# Minibinder swaps against a rubrerythrin domain

The target is a bacterial rubrerythrin diiron-binding domain-containing protein.

Target sequence: MSEHKEDLEALQTALQMEQDGREFYQKAAARVHNPLAKRTLNWLADWELEHIALIKKFYTSLKEADHWGDVREAIKDEPSPKQEVKTIFKEAQEQIDELVKPDDEALEAYKTARDFENKAVQFYQERLNKVTDPDGKVFYQFMLEQEQEHYEILDNSYRYLENPELWHSEEEGWMFDGG

Starting binder: MSESEEFQEKLLKAYEEEGEEKALELLKEKKESDPEAAGDAVYRFARRPPDHPEIARALLEEL

This is the structural model for those sequences.
């Protein structure tokens, strides 16, 4: 009972973070001019939508049925953000000069987003450190890894937009490297 | 077909044929009888790769 109360409170906090993040990404995508930045920010907004739905699913299970359910089964086929970004941006390689145009709005958006994704990482890490329910551990570990990957994607996006010549070097592989 | 997959199809049909308010009504009823299936059905619209994410956007507040 007390651990589920803490998880219900944690999921409400997580839900608010994801909703705020999704709203930020959508508004930022509307403001930025760089086409790759617009695509990246809209793509992150879609990931936040998926996170919101997942959080609400487990909040309902905990609130109404007093258990997490089988978290591992629910997420078993989810691709990672880094795997998906590699697929989505594969075509960008052929048009890179058009896609990495200077854009101060995009640089500012990436900086702000890195900060709140890092706060989400810290939040899920703290919950993971405290939770004892095995399904809760699976959930918080999954979210932690997702938000770590969001941070990495944003950090790489910032670096390439700030310094476009990195796109044509061997370091471009690590931005989109999924294997 | 699982219970959540069957309910997801019912939500999709209701949303497309009768609109958002009917889909929300069905979701409210399902949440009371089988909250796990209700949550999973809405999640199935939003998960990656997405399957009708516009429906997830419409229904998330009720979930």
């Amino acid at each position: 009972m007390s651990e589920h109360k803490e998880d219900l409170e944690a999921l409400q906090t997580a839900l608010q973070m994801e909703q705020d993040g999704r709203e930020f990404y959508q508004k930022a995508a509307a403001r930025v001019h760089n086409p790759l930045a617009k695509r990246t920010l809209n793509w992150l907004a879609d990931w936040e939508l998926e996170h919101i739905a997942l959080i609400k699913k487990f909040y309902t299970s905990l609130k109404e049925a007093d258990h997490w359910g089988d978290v591992r089964e629910a997420i078993k086929d989810e691709p990672s953000p880094k795997q998906e970004v590699k697929t989505i941006f594969k075509e960008a390689q052929e048009q890179i000069d058009e896609l990495v145009k200077p854009d101060d709005e995009a640089l500012e958006a990436y900086k702000t987003a890195r900060d709140f994704e890092n706060k989400a990482v810290q939040f899920y890490q703290e919950r993971l450190n405290k939770v004892t329910d095995p399904d809760g551990k699976v959930f918080y570990q999954f979210m932690l890894e997702q938000e770590q990957e969001h941070y990495e994607i944003l950090d790489n996006s910032y670096r390439y937009l700030e310094n476009p010549e990195l796109w044509h070097s061997e370091e471009e592989g690590w931005m989109f490297d999924g294997g | 077909m699982s219970e959540s997959e069957e309910f997801q199809e019912k939500l999709l049909k209701a949303y497309e044929e009768e609109g958002e308010e009917k889909a929300l009504e069905l979701l409210k009823e399902k949440k009371e009888s089988d909250p796990e299936a209700a949550g999973d059905a809405v999640y199935r619209f939003a998960r990656r790769p997405p399957d009708h994410p516009e429906i997830a956007r419409a229904l998330l507040e009720e979930l």

All structures and binding changes here are computed predictions, not experimental observations.

## Round 1

The binder swaps are arginine 47 to tryptophan and glutamate 61 to glutamine. Loop residue Arg47 grazes target Glu50 and Glu78, while Glu61 grazes target Lys56.

The swaps make predicted binding much weaker than for the starting design, which remains the reference. No reliable pose emerges. Lost charge pairing or tryptophan's bulk could be responsible.

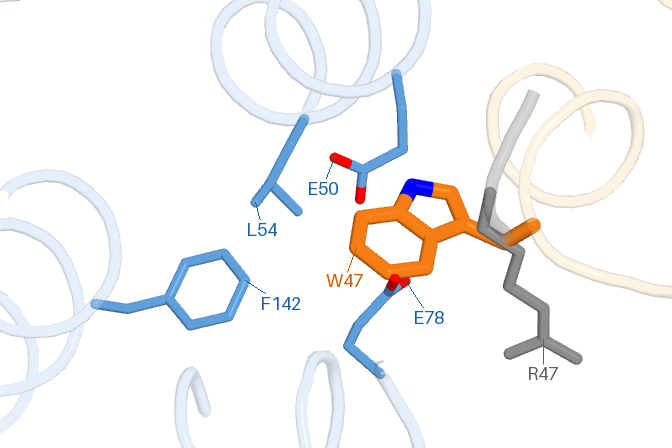
Arginine 47 to tryptophan on the reference pose near target Glu50, Leu54 and Glu78, with the old side chain gray, the new one orange and target residues blue. The close-ups each come from a single predicted structure, whose polar contacts are dashed; a bond that most other predictions lack is treated as absent in the text.

## Round 2

Binder helix 3 takes aspartate 40 to glutamate and tyrosine 43 to glycine. Asp40 forms a salt bridge with target Lys57. Tyr43 hydrogen-bonds to target Glu50 and Glu78 and rests against Glu50, Ala53, Leu54 and Lys57.

Predicted engagement of the target wanes sharply, and the placement becomes uncertain. Glycine removes a well-connected ring and may loosen the helix, though the longer acid could also contribute.

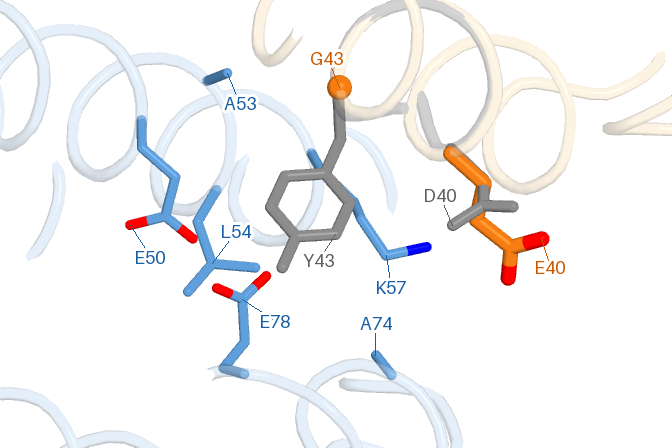
Tyrosine 43 to glycine and aspartate 40 to glutamate on the reference pose, near target Glu50, Ala53, Leu54, Lys57 and Glu78.

## Round 3

The swap is leucine 60 to alanine, in binder helix 4. Leu60 lies against target Ile52, Ala53 and Lys56, with a backbone hydrogen bond to Lys56.

Where this swap is made, predicted affinity slips. Ala60 keeps the backbone bond but packs only against target Leu49, so it is probably too small to cover this hydrophobic patch. Elsewhere, binder Glu61 gains a salt bridge to target Arg22, and binder Tyr43 loses its contacts with target Glu50.

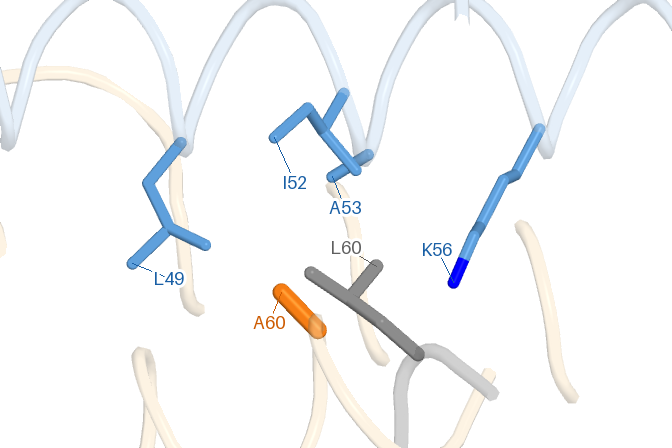
Leucine 60 to alanine beside target Leu49, Ile52, Ala53 and Lys56.

## Round 4

The swap is glutamate 9 to alanine, in binder helix 1, where Glu9 has no lasting target contact.

The predicted result is an improvement, and this variant becomes the reference. Ala9 also stays clear of the target, so contacts offer no explanation. Alanine's preference for helices may help the fold.

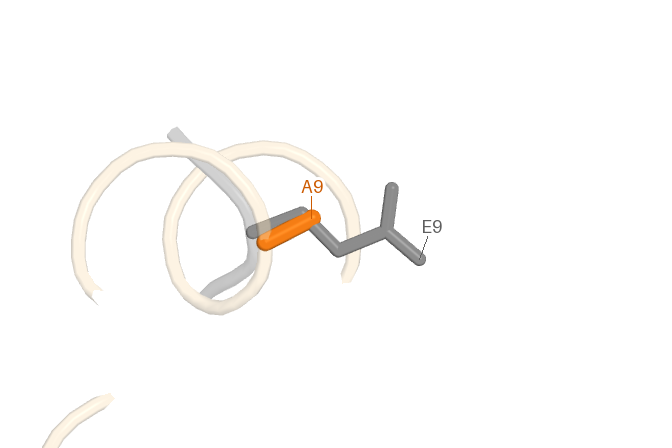
Glutamate 9 to alanine, with no target residue close enough to draw.

## Round 5

The binder swaps are aspartate 40 to glutamate and proline 49 to histidine. Asp40 pairs with target Lys57, and loop residue Pro49 leans on target Pro79.

Together they make predicted binding far weaker, with no dependable pose. Glutamate keeps the charge, so its extra length or the loss of proline's rigidity may be the cause.

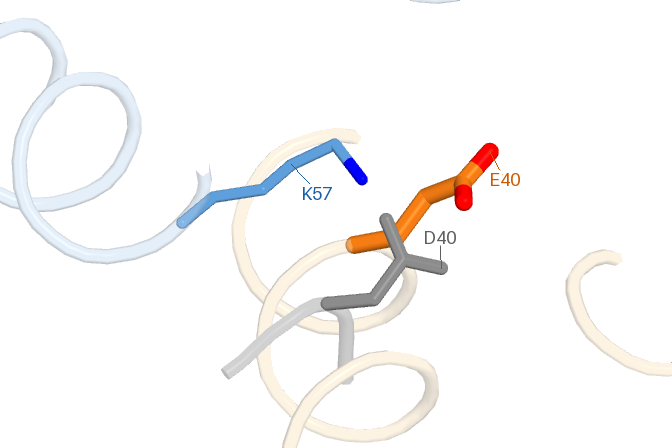
Aspartate 40 to glutamate beside target Lys57.

## Round 6

The binder swaps are glutamate 21 to aspartate and aspartate 40 to proline. Glu21, in helix 2, has no regular target partner, whereas Asp40 bridges to target Lys57.

Modelled engagement falls steeply, and the binder cannot be placed with confidence. Proline cannot form the salt bridge and may distort helix 3, although Asp21 is not ruled out.

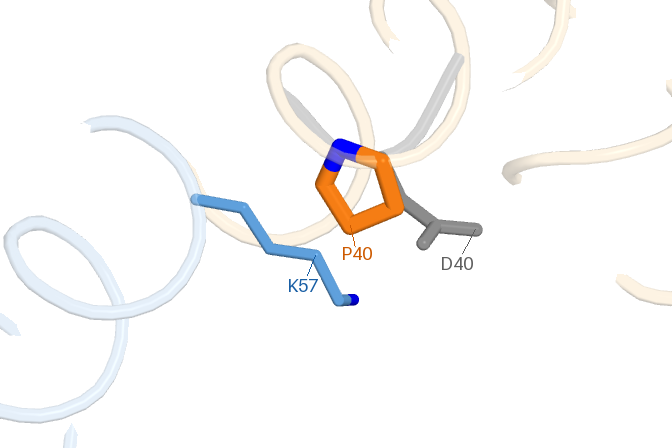
Aspartate 40 to proline on the reference pose, beside target Lys57.

## Round 7

The binder takes glutamate 36 to aspartate, aspartate 40 to histidine, proline 53 to methionine and leucine 60 to glutamate. On the target, Glu36 hydrogen-bonds to Ser61, Asp40 pairs with Lys57, Pro53 brushes Leu49, and Leu60 covers Ile52, Ala53 and Lys56.

With these swaps, predicted affinity drops far below the reference, and the pose is unresolved. Removing a salt bridge and putting charge on a hydrophobic patch are both plausible causes.

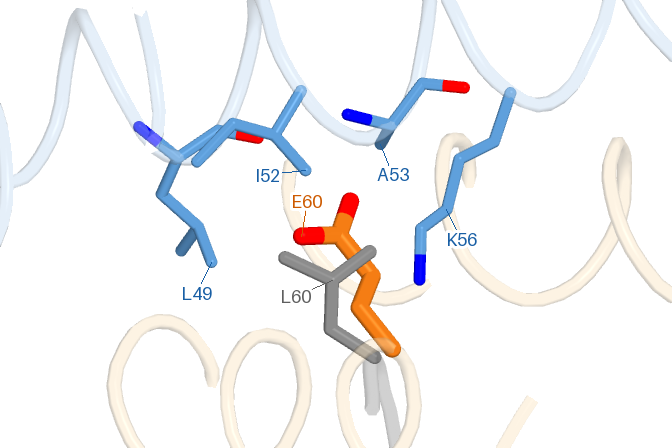
Leucine 60 to glutamate on the reference pose, near target Leu49, Ile52, Ala53 and Lys56.

## Round 8

The binder swaps are arginine 48 to asparagine and arginine 57 to histidine. Loop residue Arg48 lies along target Trp47, Glu50 and Pro79 and forms a salt bridge with Glu84. Arg57, in helix 4, pairs with target Asp46 and touches Leu49.

The prediction is a large setback. Asn48 holds no stable contact, and His57 retains only target Leu49. Binder Glu36 gains a hydrogen bond to target His67, but binder Tyr43 and Leu60 lose packing on target Glu50 and Ile52, respectively. The shorter side chains probably cost both reach and charge pairing.

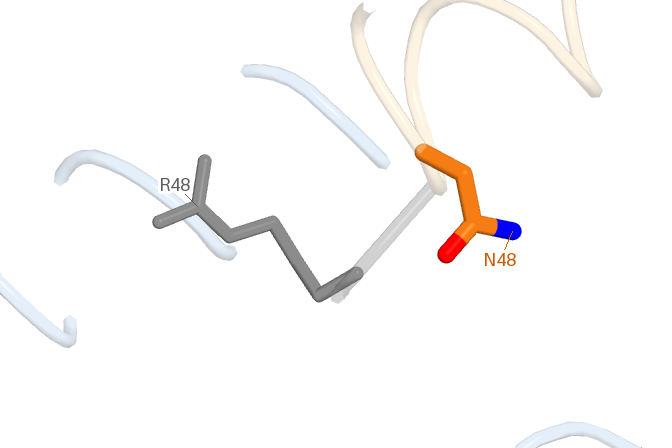
Arginine 48 to asparagine, with the old binder laid onto the new pose and no target residue close enough to draw.

## Round 9

The swap is glutamine 8 to lysine, in binder helix 1. Gln8 makes no persistent target contact.

The swap makes predicted binding much weaker. Lys8 has no steady partner on the target either. Binder Tyr43 stops packing against target Glu50, but this hardly explains so large a drop.

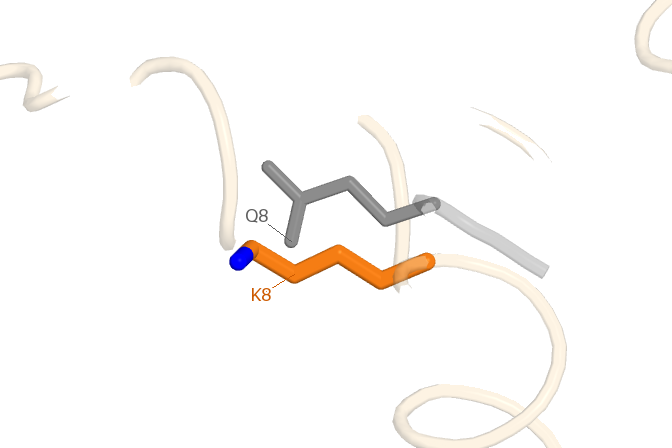
Glutamine 8 to lysine, with no target residue within drawing range.

## Round 10

The binder takes lysine 30 to tyrosine, aspartate 40 to lysine, proline 49 to histidine and leucine 60 to lysine. Lys30, in helix 2, has no steady target contact. Asp40 pairs with target Lys57, Pro49 meets target Pro79, and Leu60 covers target Ile52, Ala53 and Lys56.

Computed engagement wanes greatly, and the binder adopts a different pose. Lys40 hydrogen-bonds to the backbone of target Ala74, while Lys60 pairs with target Asp46 and touches Leu49. Tyr30 and His49 find no lasting partners. Repulsion between binder Lys40 and target Lys57 may contribute to the shift.

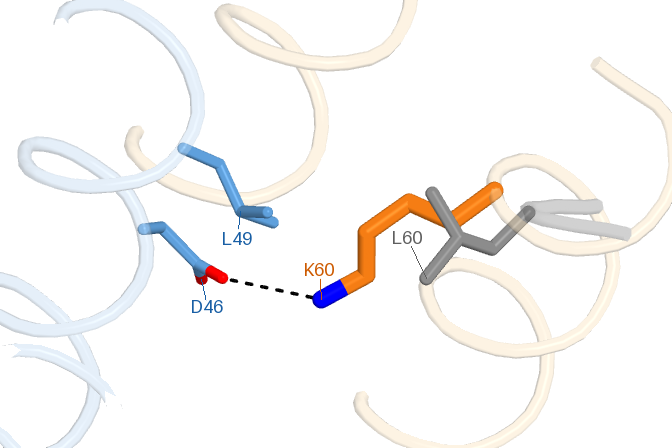
Leucine 60 to lysine near target Asp46 and Leu49, with the old binder laid onto the new pose.

## Round 11

The binder swaps are alanine 46 to tryptophan, arginine 48 to asparagine, alanine 56 to isoleucine and arginine 57 to histidine. Both alanines skim target Leu49, and Ala46 also skims Glu50 and Ala53. Arg48 contacts target Trp47, Glu50, Pro79 and Glu84, and Arg57 contacts target Asp46 and Leu49.

Where these swaps are made, predicted affinity plunges, and no trustworthy pose remains. The arginine swaps already fare badly together in round 8, so the effect of the added bulk is unclear.

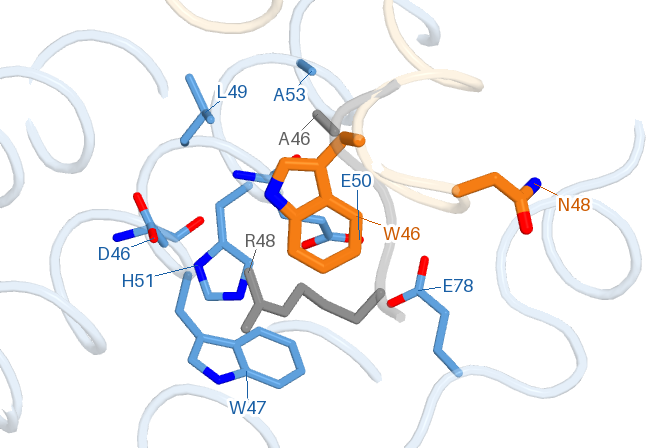
Arginine 48 to asparagine and alanine 46 to tryptophan on the reference pose, near target Trp47, Leu49, Glu50 and Ala53.

## Round 12

The swap is alanine 56 to arginine, in binder helix 4. Ala56 makes only glancing contact with target Leu49.

The modelled result is a major setback, without a settled pose. The site probably lacks room for a long, charged side chain.

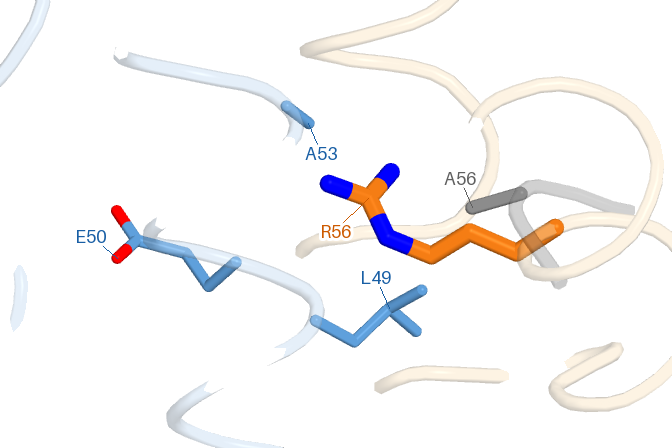
Alanine 56 to arginine on the reference pose, near target Leu49, Glu50 and Ala53.

## Round 13

The binder swaps are glutamate 36 to isoleucine and leucine 60 to valine. Glu36, in helix 3, hydrogen-bonds to target Ser61. Leu60 sits against target Ile52, Ala53 and Lys56.

The pair makes predicted binding stronger, and both swaps join Ala9 in the reference. Ile36 packs against target Ser61 and Glu64. Val60 covers target Leu49, Ile52 and Ala53 and keeps the backbone bond to Lys56. Binder Glu61 gains the bridge to target Arg22, and binder Tyr43 loses packing on target Glu50. Both changes also occur in round 3, so better nonpolar fit at either swapped site is the likelier explanation.

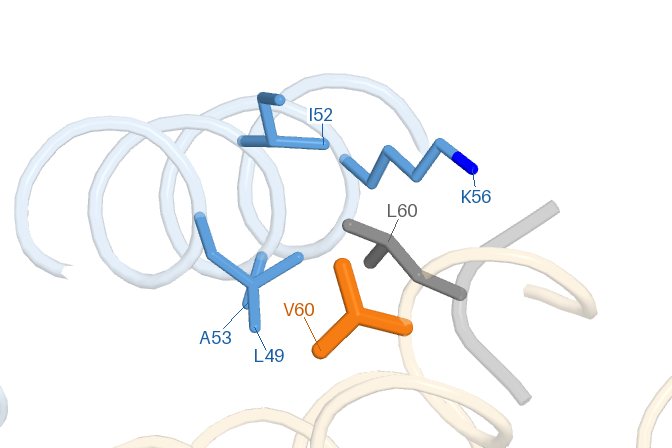
Leucine 60 to valine beside target Leu49, Ile52, Ala53 and Lys56.

## Round 14

The binder takes isoleucine 36 to methionine, arginine 48 to histidine, valine 60 to isoleucine and leucine 63 to glutamate. On the target, Ile36 meets Ser61 and Glu64, Arg48 spans Trp47, Glu50, Pro79 and Glu84, Val60 covers Leu49, Ile52 and Ala53, and Leu63 rests on Lys56.

Predicted engagement wanes. His48 packs and hydrogen-bonds with target Asp46, Trp47, Glu50 and Glu84, but forms no salt bridge. Met36 touches target Ser61 and Ala65, Ile60 keeps valine's contacts, and Glu63 only brushes target Gln19 and Lys56. Binder Tyr43 and Ala46 gain packing on target Glu50. The new contacts may not repay the lost salt bridge and Leu63 packing.

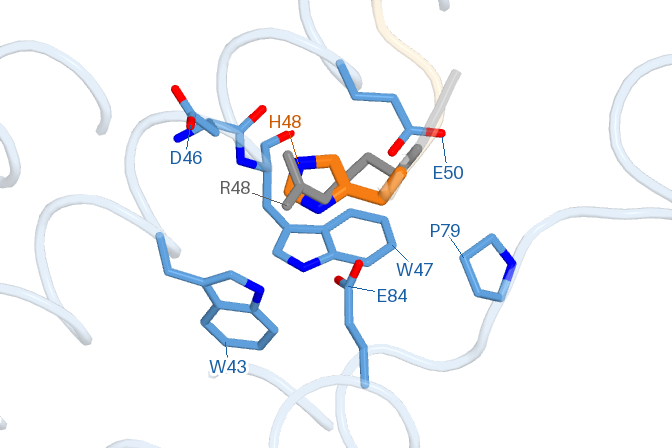
Arginine 48 to histidine among target Asp46, Trp47, Glu50, Pro79 and Glu84.

## Round 15

The binder swaps are glycine 39 to alanine, arginine 44 to glutamate, arginine 47 to lysine and isoleucine 55 to leucine. Gly39 grazes target Lys57, and Arg47 grazes target Glu50, Ala74 and Glu78. Arg44 and Ile55 have no steady target partners.

With these swaps, predicted affinity climbs, and all are carried forward. Ala39 packs against target Thr60, and Lys47 hydrogen-bonds to the backbone of target Ala74. Binder Arg48 adds a backbone hydrogen bond with target Glu50, while Glu44 and Leu55 remain outside the interface. The new contacts or a steadier helix 3 may account for the gain, but no swap is tested alone.

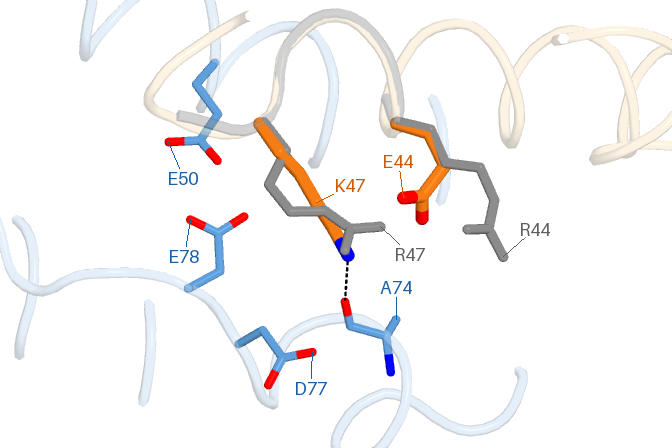
Arginine 47 to lysine and arginine 44 to glutamate near target Glu50, Ala74, Asp77 and Glu78.

## The final design

The round 15 variant is the best overall, with a confidently modelled interface and much stronger predicted binding than the start. It carries Ala9, Ile36, Ala39, Glu44, Lys47, Leu55 and Val60.

Final binder: MSESEEFQAKLLKAYEEEGEEKALELLKEKKESDPIAAADAVYEFAKRPPDHPELARALVEEL

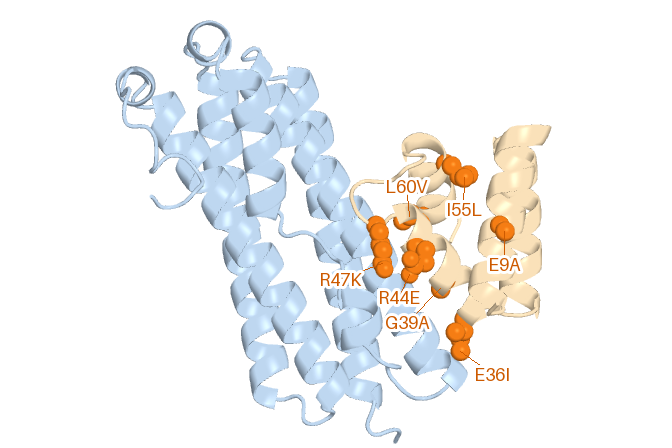
The final complex, with the target pale blue, the binder pale orange and side chains that differ from the start as orange spheres.

## What this target wants from a binder

The predictions favor nonpolar packing along the target's helical face. A branched hydrophobic residue such as binder Val60 suits target Leu49, Ile52 and Ala53, with binder Leu63 alongside on Lys56. Binder Pro35, Ile36 and Ala39 cover target Thr60 and Glu64. The ring of binder Tyr43 lies across target Ala53, Leu54 and Lys57, and it hydrogen-bonds to Glu78.

Complementary charges surround this packing. Binder Asp40 pairs with target Lys57, binder Arg48 with target Glu84, binder Arg57 with target Asp46, and binder Glu61 with target Arg22. Arg48 also packs against target Trp47 and Pro79, and binder Lys47 reaches the backbone of target Ala74.

The predictions disfavor alanine at binder position 60, arginine at 56 and, for unclear reasons, lysine at 8. Every variant that replaces binder Asp40, Tyr43, Arg48, Pro49 or Arg57, or puts a charge at 60, also fares worse, although those swaps always come with others.